# Reshaping a minibinder against TsaB, change by change

A phenylalanine projects from a glycine-rich helix of TsaB, the tRNA threonylcarbamoyladenosine biosynthesis protein that serves here as the target for a 69-residue minibinder. All structures and binding effects below were computed, and none was measured.

Target: MSTRILAIDTATEACSVALYNTASSDKAGETLAYFELCAREHTQRILPMVEQILAQAGLALNQLDALAFGRGPGSFTGVRIGIGIAQGLAFGAELPLLPISTLQTMAQGAYRETGAERVLAAIDARMGEVYWGQFTRESAGVWAGEATEVVIKPEQLVEREATYEGRWATVGTGWQTYPQLLGSTAAELVSGNILLPHAEDMLPLALAAWERGVRVRAEQAEPTYLRNEVTWKKLPGR

Starting binder: EDELDEFRQAFENQLETLSEEDPDFDFESFAKLVNRVVSRHFKPGDDEDNSDKFYRRRLEAFKKFLKEL

Structure prediction before any mutation:
Amino acid sequence: MSTRILAIDTATEACSVALYNTASSDKAGETLAYFELCAREHTQRILPMVEQILAQAGLALNQLDALAFGRGPGSFTGVRIGIGIAQGLAFGAELPLLPISTLQTMAQGAYRETGAERVLAAIDARMGEVYWGQFTRESAGVWAGEATEVVIKPEQLVEREATYEGRWATVGTGWQTYPQLLGSTAAELVSGNILLPHAEDMLPLALAAWERGVRVRAEQAEPTYLRNEVTWKKLPGR
Amino acid sequence: EDELDEFRQAFENQLETLSEEDPDFDFESFAKLVNRVVSRHFKPGDDEDNSDKFYRRRLEAFKKFLKEL
């Protein structure tokens, strides 16, 4: 069965697109991907990148089955640009949307880069906080840990170190911004070799969602708003 | 019509906030780029009478929506 999914991400300072095409047997694999650092140029760069990847694949937009987008958490502006682009493209081409977590995307990236199946993701959320997630790989494109996504202060994470026993890969900018996290946990931390989410790593997540029947209409796409709701609730201990 | 109105409301909600948070955001340029990509990369289906009328009608509705914003 052929499946054609385009993924776009603008949730951080990068622009990336990726295309999964099961009908493309003559290329060096079934995945195409482009990635650029493009801070503050997301609106100028992401659409040309979409055009380029479609041209390389020889596909029209309406020949896709779905469009995956980074639903956050991440840059407020970047996430909304990505959602707006996804909404416009999906409405115009009559495509369903697949919302994909930015934090899970980085966890999937660590798996691709290092084989890591246990990942601690942290994005610098500014104002002394990080967007955080703790992910354990269950199967291809499926990670447990979405319920752990939270905005939290680094010192509160240090207080929870017992929940991170064993070996964990680190991904995301939060580990650079708050290096004290590296030295204050009982867990053995190794680099997952991922700083920013890549649309390439959204594809396994999107395929799993597609197989489970996820279909979001363009008018129903929304970003994840972790800061306002989770900051008021105590995070569960482990 | 109701689908277009729902899409318009959702799209406006996403981008209205963006315009307020980023004064350099140019909504008209954004809309033109999105419209261009859809126009250039849409292949009419054989079962739709292979009609440019259907394609152009949907695209014109989208362009009208964007201009009203």
């Amino acid at each position: 069965m052929s499946t054609r999914i385009l993924a776009i991400d603008t949730a951080t300072e990068a622009c990336s697109v990726a295309l999964y095409n099961t009908a493309s047997s003559d290329k060096a694999g079934e995945t195409l991907a482009y990635f650029e650092l493009c801070a503050r140029e997301h609106t100028q760069r992401i659409l040309p990148m979409v055009e380029q990847i479609l041209a390389q694949a020889g596909l029209a937009l309406n020949q896709l089955d779905a469009l995956a987008f980074g639903r956050g958490p991440g840059s407020f502006t970047g996430v909304r640009i990505g959602i707006g682009i996804a909404q416009g493209l999906a409405f115009g081409a009559e495509l369903p949307l697949l919302p994909i977590s930015t934090l899970q995307t980085m966890a999937q990236g660590a798996y691709r880069e290092t084989g890591a199946e246990r990942v601690l993701a942290a994005i610098d959320a500014r104002m002394g906080e990080v967007y955080w997630g703790q992910f354990t790989r269950e199967s291809a494109g499926v990670w447990a840990g979405e319920a752990t996504e939270v905005v939290i202060k680094p010192e509160q994470l240090v207080e929870r170190e017992a929940t991170y026993e064993g070996r964990w890969a680190t991904v995301g900018t939060g580990w650079q911004t708050y290096p004290q996290l590296l030295g204050s946990t009982a867990a053995e931390l190794v680099s997952g070799n991922i700083l920013l989410p890549h649309a390439e790593d959204m594809l396994p997540l999107a395929l799993a969602a597609w197989e489970r029947g996820v279909r979001v209409r363009a008018e129903q796409a929304e970003p994840t708003y972790l800061r306002n709701e989770v900051t008021w609730k105590k995070l569960p201990g482990r | 019509e109701d689908e277009l109105d729902e899409f318009r409301q959702a799209f406006e909600n996403q981008l209205e906030t963006l315009s307020e948070e980023d004064p350099d955001f140019d909504f008209e340029s954004f809309a033109k780029l999105v419209n261009r990509v859809v126009s250039r990369h849409f292949k009419p289906g054989d079962d739709e009478d292979n009609s440019d009328k259907f394609y152009r009608r949907r695209l014109e509705a989208f362009k009208k929506f964007l201009k009203e914003l």

Each candidate was built on the baseline, the best design up to that point, and compared with it. Changed positions always belong to the binder.

## V37->I + F62->N

These changes fell in helices 2 and 3 of the starting design, which had no reliable pose from which to read contacts. In predicted binding, the advantage went to the baseline. The candidate had no reliable pose either, so contacts could not explain the result.

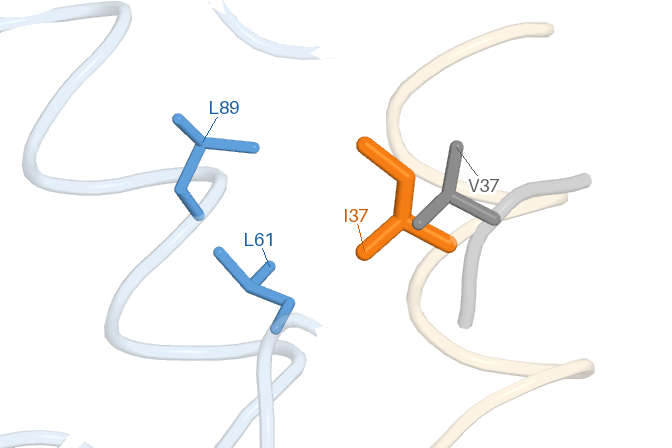
V37->I near target L61 and L89, with the old binder laid onto the new pose (old side chain gray, new orange, target residues blue). The close-ups each come from a single predicted structure, whose polar contacts are dashed; the description keeps to bonds found in a majority of the models.

## H41->N

H41 sat at the end of helix 2, with its partners still undefined. For the binder carrying H41->N, association was predicted to be favored, and it became the baseline. N41 hydrogen-bonded to target E51, packed against L54 and L61, and made a backbone-to-backbone hydrogen bond with L61. A compact amide probably suited this meeting of polar and nonpolar surfaces.

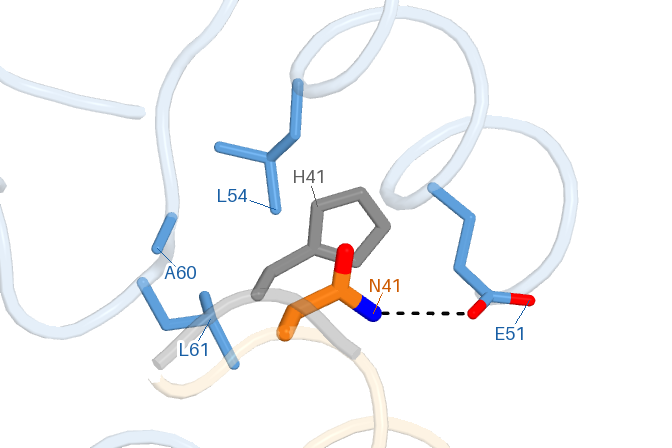
H41->N with target E51, L54, A60 and L61.

## L4->Y + E21->N

In helix 1, L4 lay against target F91 and E21 against target F76. As a result of the pair, predicted affinity increased, and both were kept. Each new residue retained its partner, and binder R58 also came to rest on F91. An aromatic neighbor for F91 or one less charge beside F76 may have helped, but the changes were not tested separately.

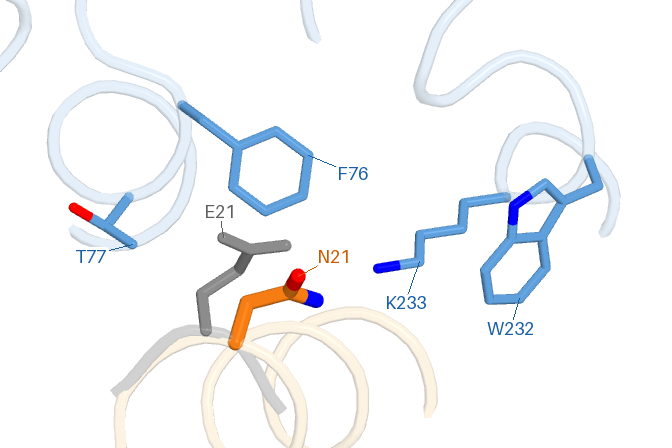
E21->N with target F76, T77, W232 and K233.

## A10->R

A10, in helix 1, packed against target E219. Against the target, A10->R made for a much worse predicted binder, with no dependable pose. Arginine beside glutamate looks attractive on charge alone, but there may have been room only for something small.

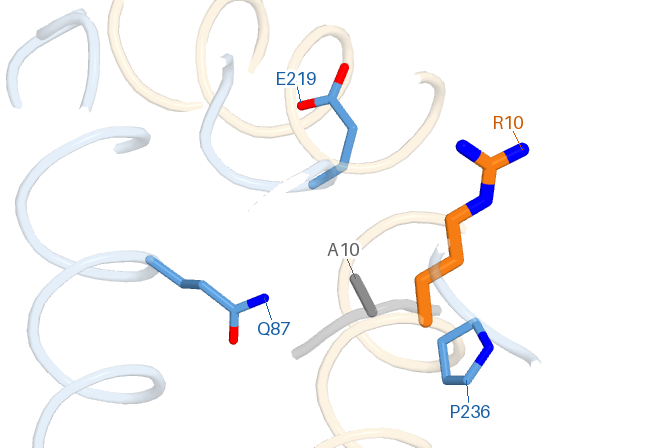
A10->R near target Q87, E219 and P236, with the variant laid onto the earlier pose.

## F54->W + R58->K

In helix 3, F54 touched target E94, while R58 touched both F91 and E94. The pair left the design a far weaker binder in the prediction. Both new residues still met E94, but K58 missed F91. Lysine lacks arginine's flat guanidinium group, which can lie against a ring, though the bulkier tryptophan could also have been responsible.

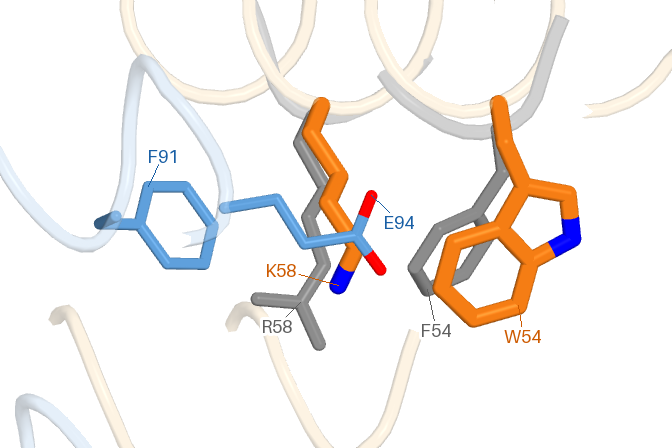
F54->W + R58->K with target F91 and E94.

## V38->L

V38, in helix 2, packed against target L89 and G92. Predicted binding with V38->L improved, and the change was carried forward. L38 kept both partners, while binder Y55 gained contact with target N62 and G92. Leucine's extra reach probably filled the space over the glycine, which has no side chain of its own.

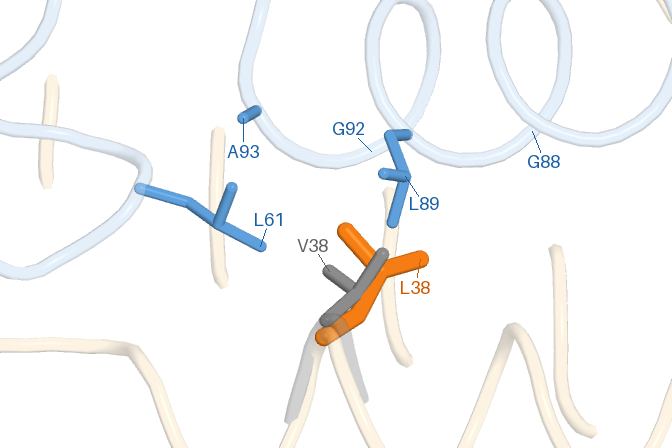
V38->L with target L61, G88, L89, G92 and A93.

## V37->F

V37, in helix 2, rested on target L47, E51 and L89. Between V37->F and the baseline, predicted binding favored the baseline by a wide margin. F37 added target V50, but binder N41 lost its packing on L54 and L61, and binder F25 left target T43. The ring seems to have gained a contact by wedging its neighbors away.

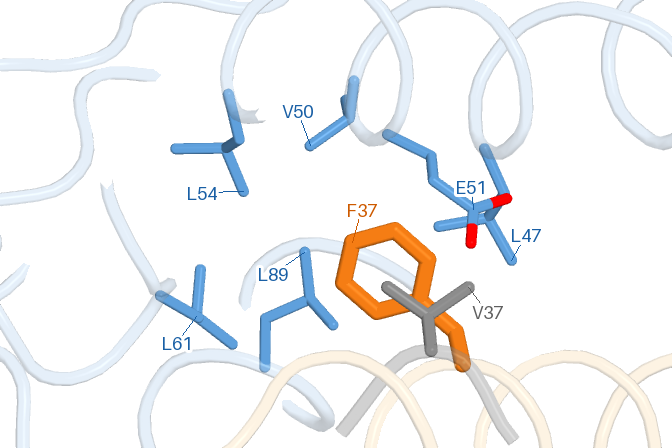
V37->F with target L47, V50, E51, L54, L61 and L89.

## L33->V

L33, one turn earlier in helix 2, also touched target L47. For the binder carrying L33->V, computed association was strongly disfavored. V33 still reached L47, so the contacts gave no clear explanation. Valine is shorter and less comfortable in a helix, and either trait may have mattered.

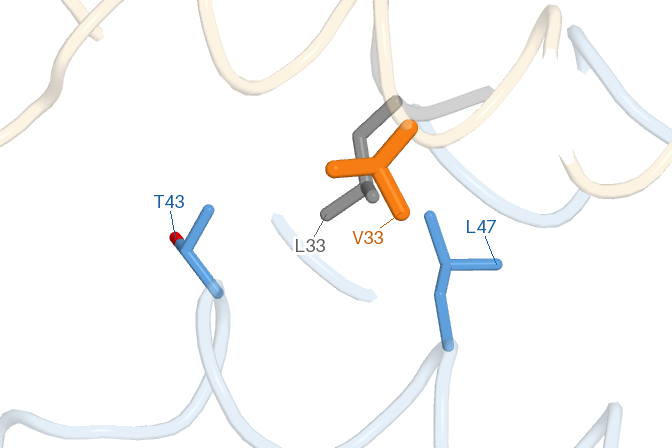
L33->V with target T43 and L47.

## N41->M

N41 held its hydrogen bonds to target E51 and the L61 backbone, and packed on L54 and L61. As a result of N41->M, predicted affinity fell sharply, and the pose became uncertain. Methionine might seem to suit the leucines, but it is longer and cannot donate a side-chain hydrogen bond to E51.

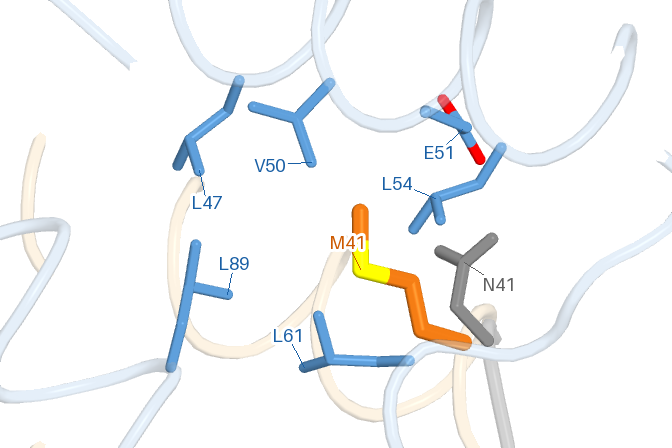
N41->M with target L47, V50, E51, L54, L61 and L89.

## N41->H

This change restored the starting residue where N41 met target E51, L54 and L61. It made for a much worse binder in the model. H41 kept all those contacts and also packed on E51. Elsewhere, binder T17 gained target R80, while binder R58 lost a hydrogen bond to the target F91 backbone. Hydrogen bonding at position 41 was apparently not enough, and asparagine's smaller size may have seated the binder better.

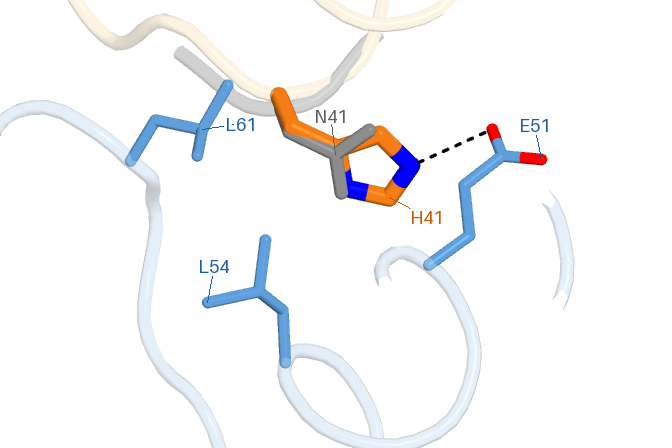
N41->H with target E51, L54 and L61.

## F7->L + F11->L + F54->A

In helix 1, F7 covered target Q87, G88 and F91, and F11 lay on G84. F54 only grazed target E94. The three changes left a far weaker predicted binder without a trustworthy pose. Broad rings probably covered the glycine-rich helix better than leucines could, although no single change could be blamed.

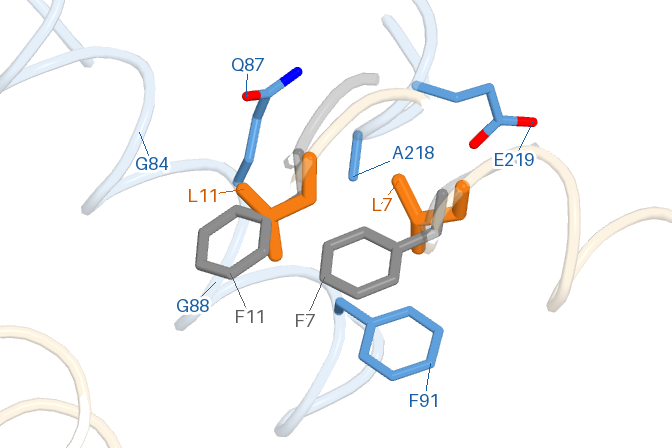
F7->L + F11->L with target G84, Q87, G88, F91, A218 and E219.

## K43->P

K43, in the loop after helix 2, hydrogen-bonded through its backbone to target N62 and packed on Q63. Predicted binding with K43->P worsened greatly, and no clear pose emerged. Proline has no backbone NH and restricts the chain's shape, either of which could have disrupted this pairing.

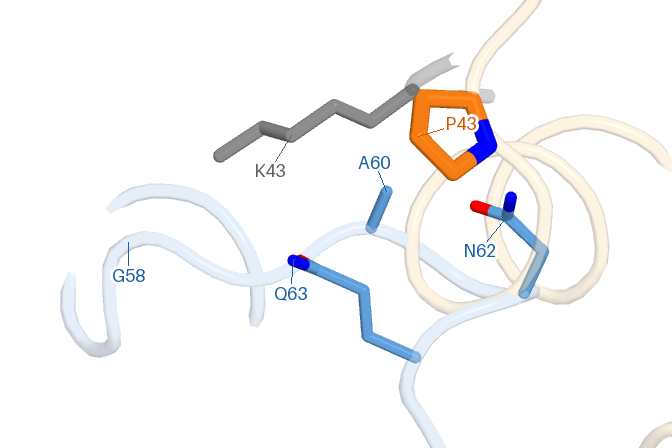
K43->P near target G58, A60, N62 and Q63, with the variant laid onto the earlier pose.

## E3->V + R40->A + R58->Y

E3 brushed target F91 and R217, and R40 formed a salt bridge with target E51. R58 packed on target F91 and G92 and hydrogen-bonded to the F91 backbone. Set against this candidate, the baseline had a large advantage in predicted binding. The new pose was unreliable. Removing two well-engaged arginines was a plausible cause, though the three effects could not be separated.

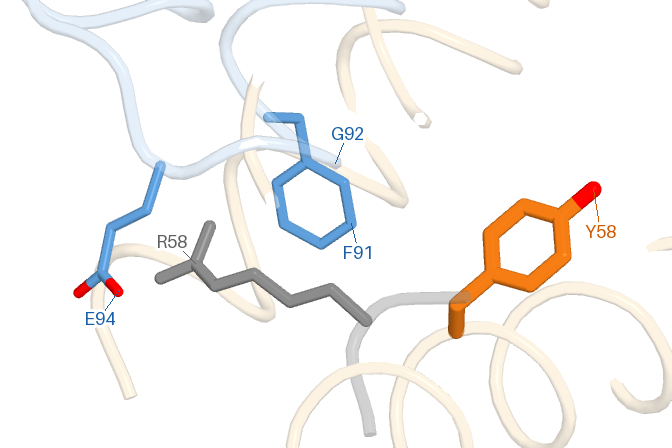
R58->Y near target F91, G92 and E94, with the variant laid onto the earlier pose.

## L38->F

L38 sat against target L89 and G92. For the binder carrying L38->F, association was predicted to be heavily disfavored, and the model did not settle on a pose. The space apparently had a size limit: leucine did better than valine, but a rigid ring was probably too much.

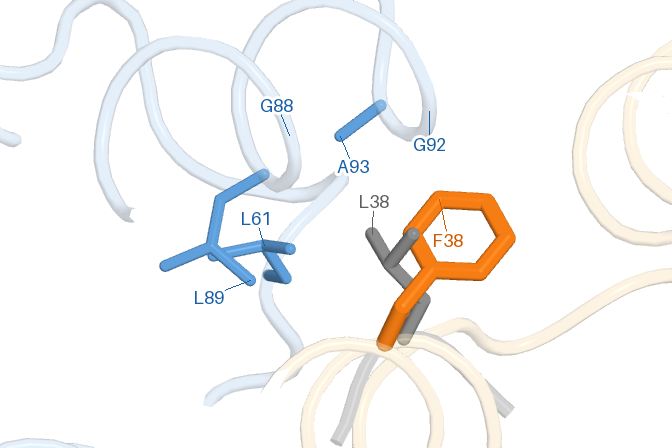
L38->F with target L61, G88, L89, G92 and A93.

## Q14->T

Q14, in helix 1, packed against target I83. As a result of Q14->T, predicted affinity rose, giving a new baseline. T14 traded that packing for a hydrogen bond to target Q87, while binder V37 lost touch with target L89. A short hydroxyl-bearing side chain may have made this polar contact with little loss of flexibility.

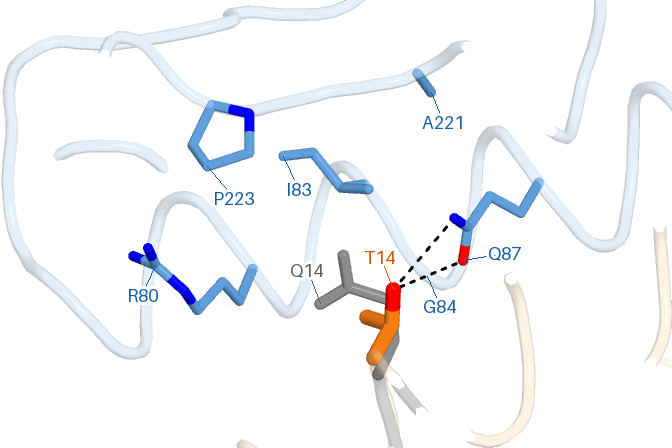
Q14->T with target R80, I83, G84, Q87, A221 and P223.

## F42->V + F54->R + Y55->S

F42, in the loop after helix 2, touched target N62. In helix 3, F54 skimmed target E94, and Y55 lay on N62, G92 and A93. Together the changes made for a better predicted binder and were kept.

V42 reached both target L61 and N62, S55 hydrogen-bonded to E94, and R54 had no lasting partner. Binder F7, D22 and L33 gained target A218, T77 and T43, respectively, while F7, F11 and F25 lost G88, G84 and T43. Shedding aromatic bulk may have let the binder resettle, but the credit belonged to the set.

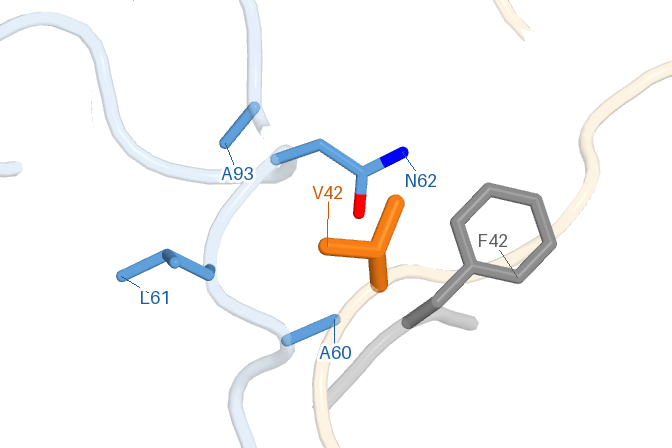
F42->V with target A60, L61, N62 and A93.

## The resulting design

That last candidate was the best overall, carrying L4->Y + Q14->T + E21->N + V38->L + H41->N + F42->V + F54->R + Y55->S. Its predicted binding was far better than the start's, and its interface was modelled with confidence.

Final binder: EDEYDEFRQAFENTLETLSENDPDFDFESFAKLVNRVLSRNVKPGDDEDNSDKRSRRRLEAFKKFLKEL

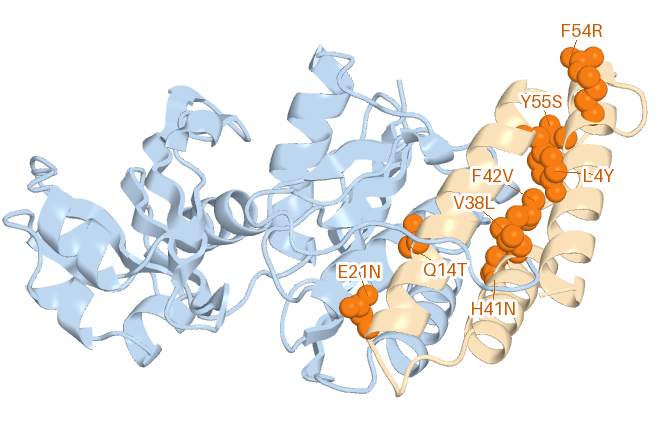
The final complex, with the target pale blue, the binder pale orange and side chains that differ from the start as orange spheres.

## What TsaB wants from a binder

The predictions favored closely sized nonpolar residues along binder helix 2: leucine at 33 and valine at 37 against target L47, and leucine at 38 over target L89 and G92. At that helix's end, they preferred asparagine at 41 for target E51 and L61, with a proline-free backbone at 43 for target N62. In helix 1, they favored alanine at 10 and threonine at 14, the latter bonding to target Q87.

Other preferences were less certain, resting on grouped changes or the final model. Binder Y4, F7, R58 and F62 surrounded target F91, and F11 lay on Q87. Binder R36 and R40 formed salt bridges with target E51, while R58 and S55 engaged target E94.

The predictions argued against rings at 37 and 38, valine at 33, arginine at 10, and histidine or methionine at 41. An added contact or a promising charge match counted for little when the side chain did not appear to fit.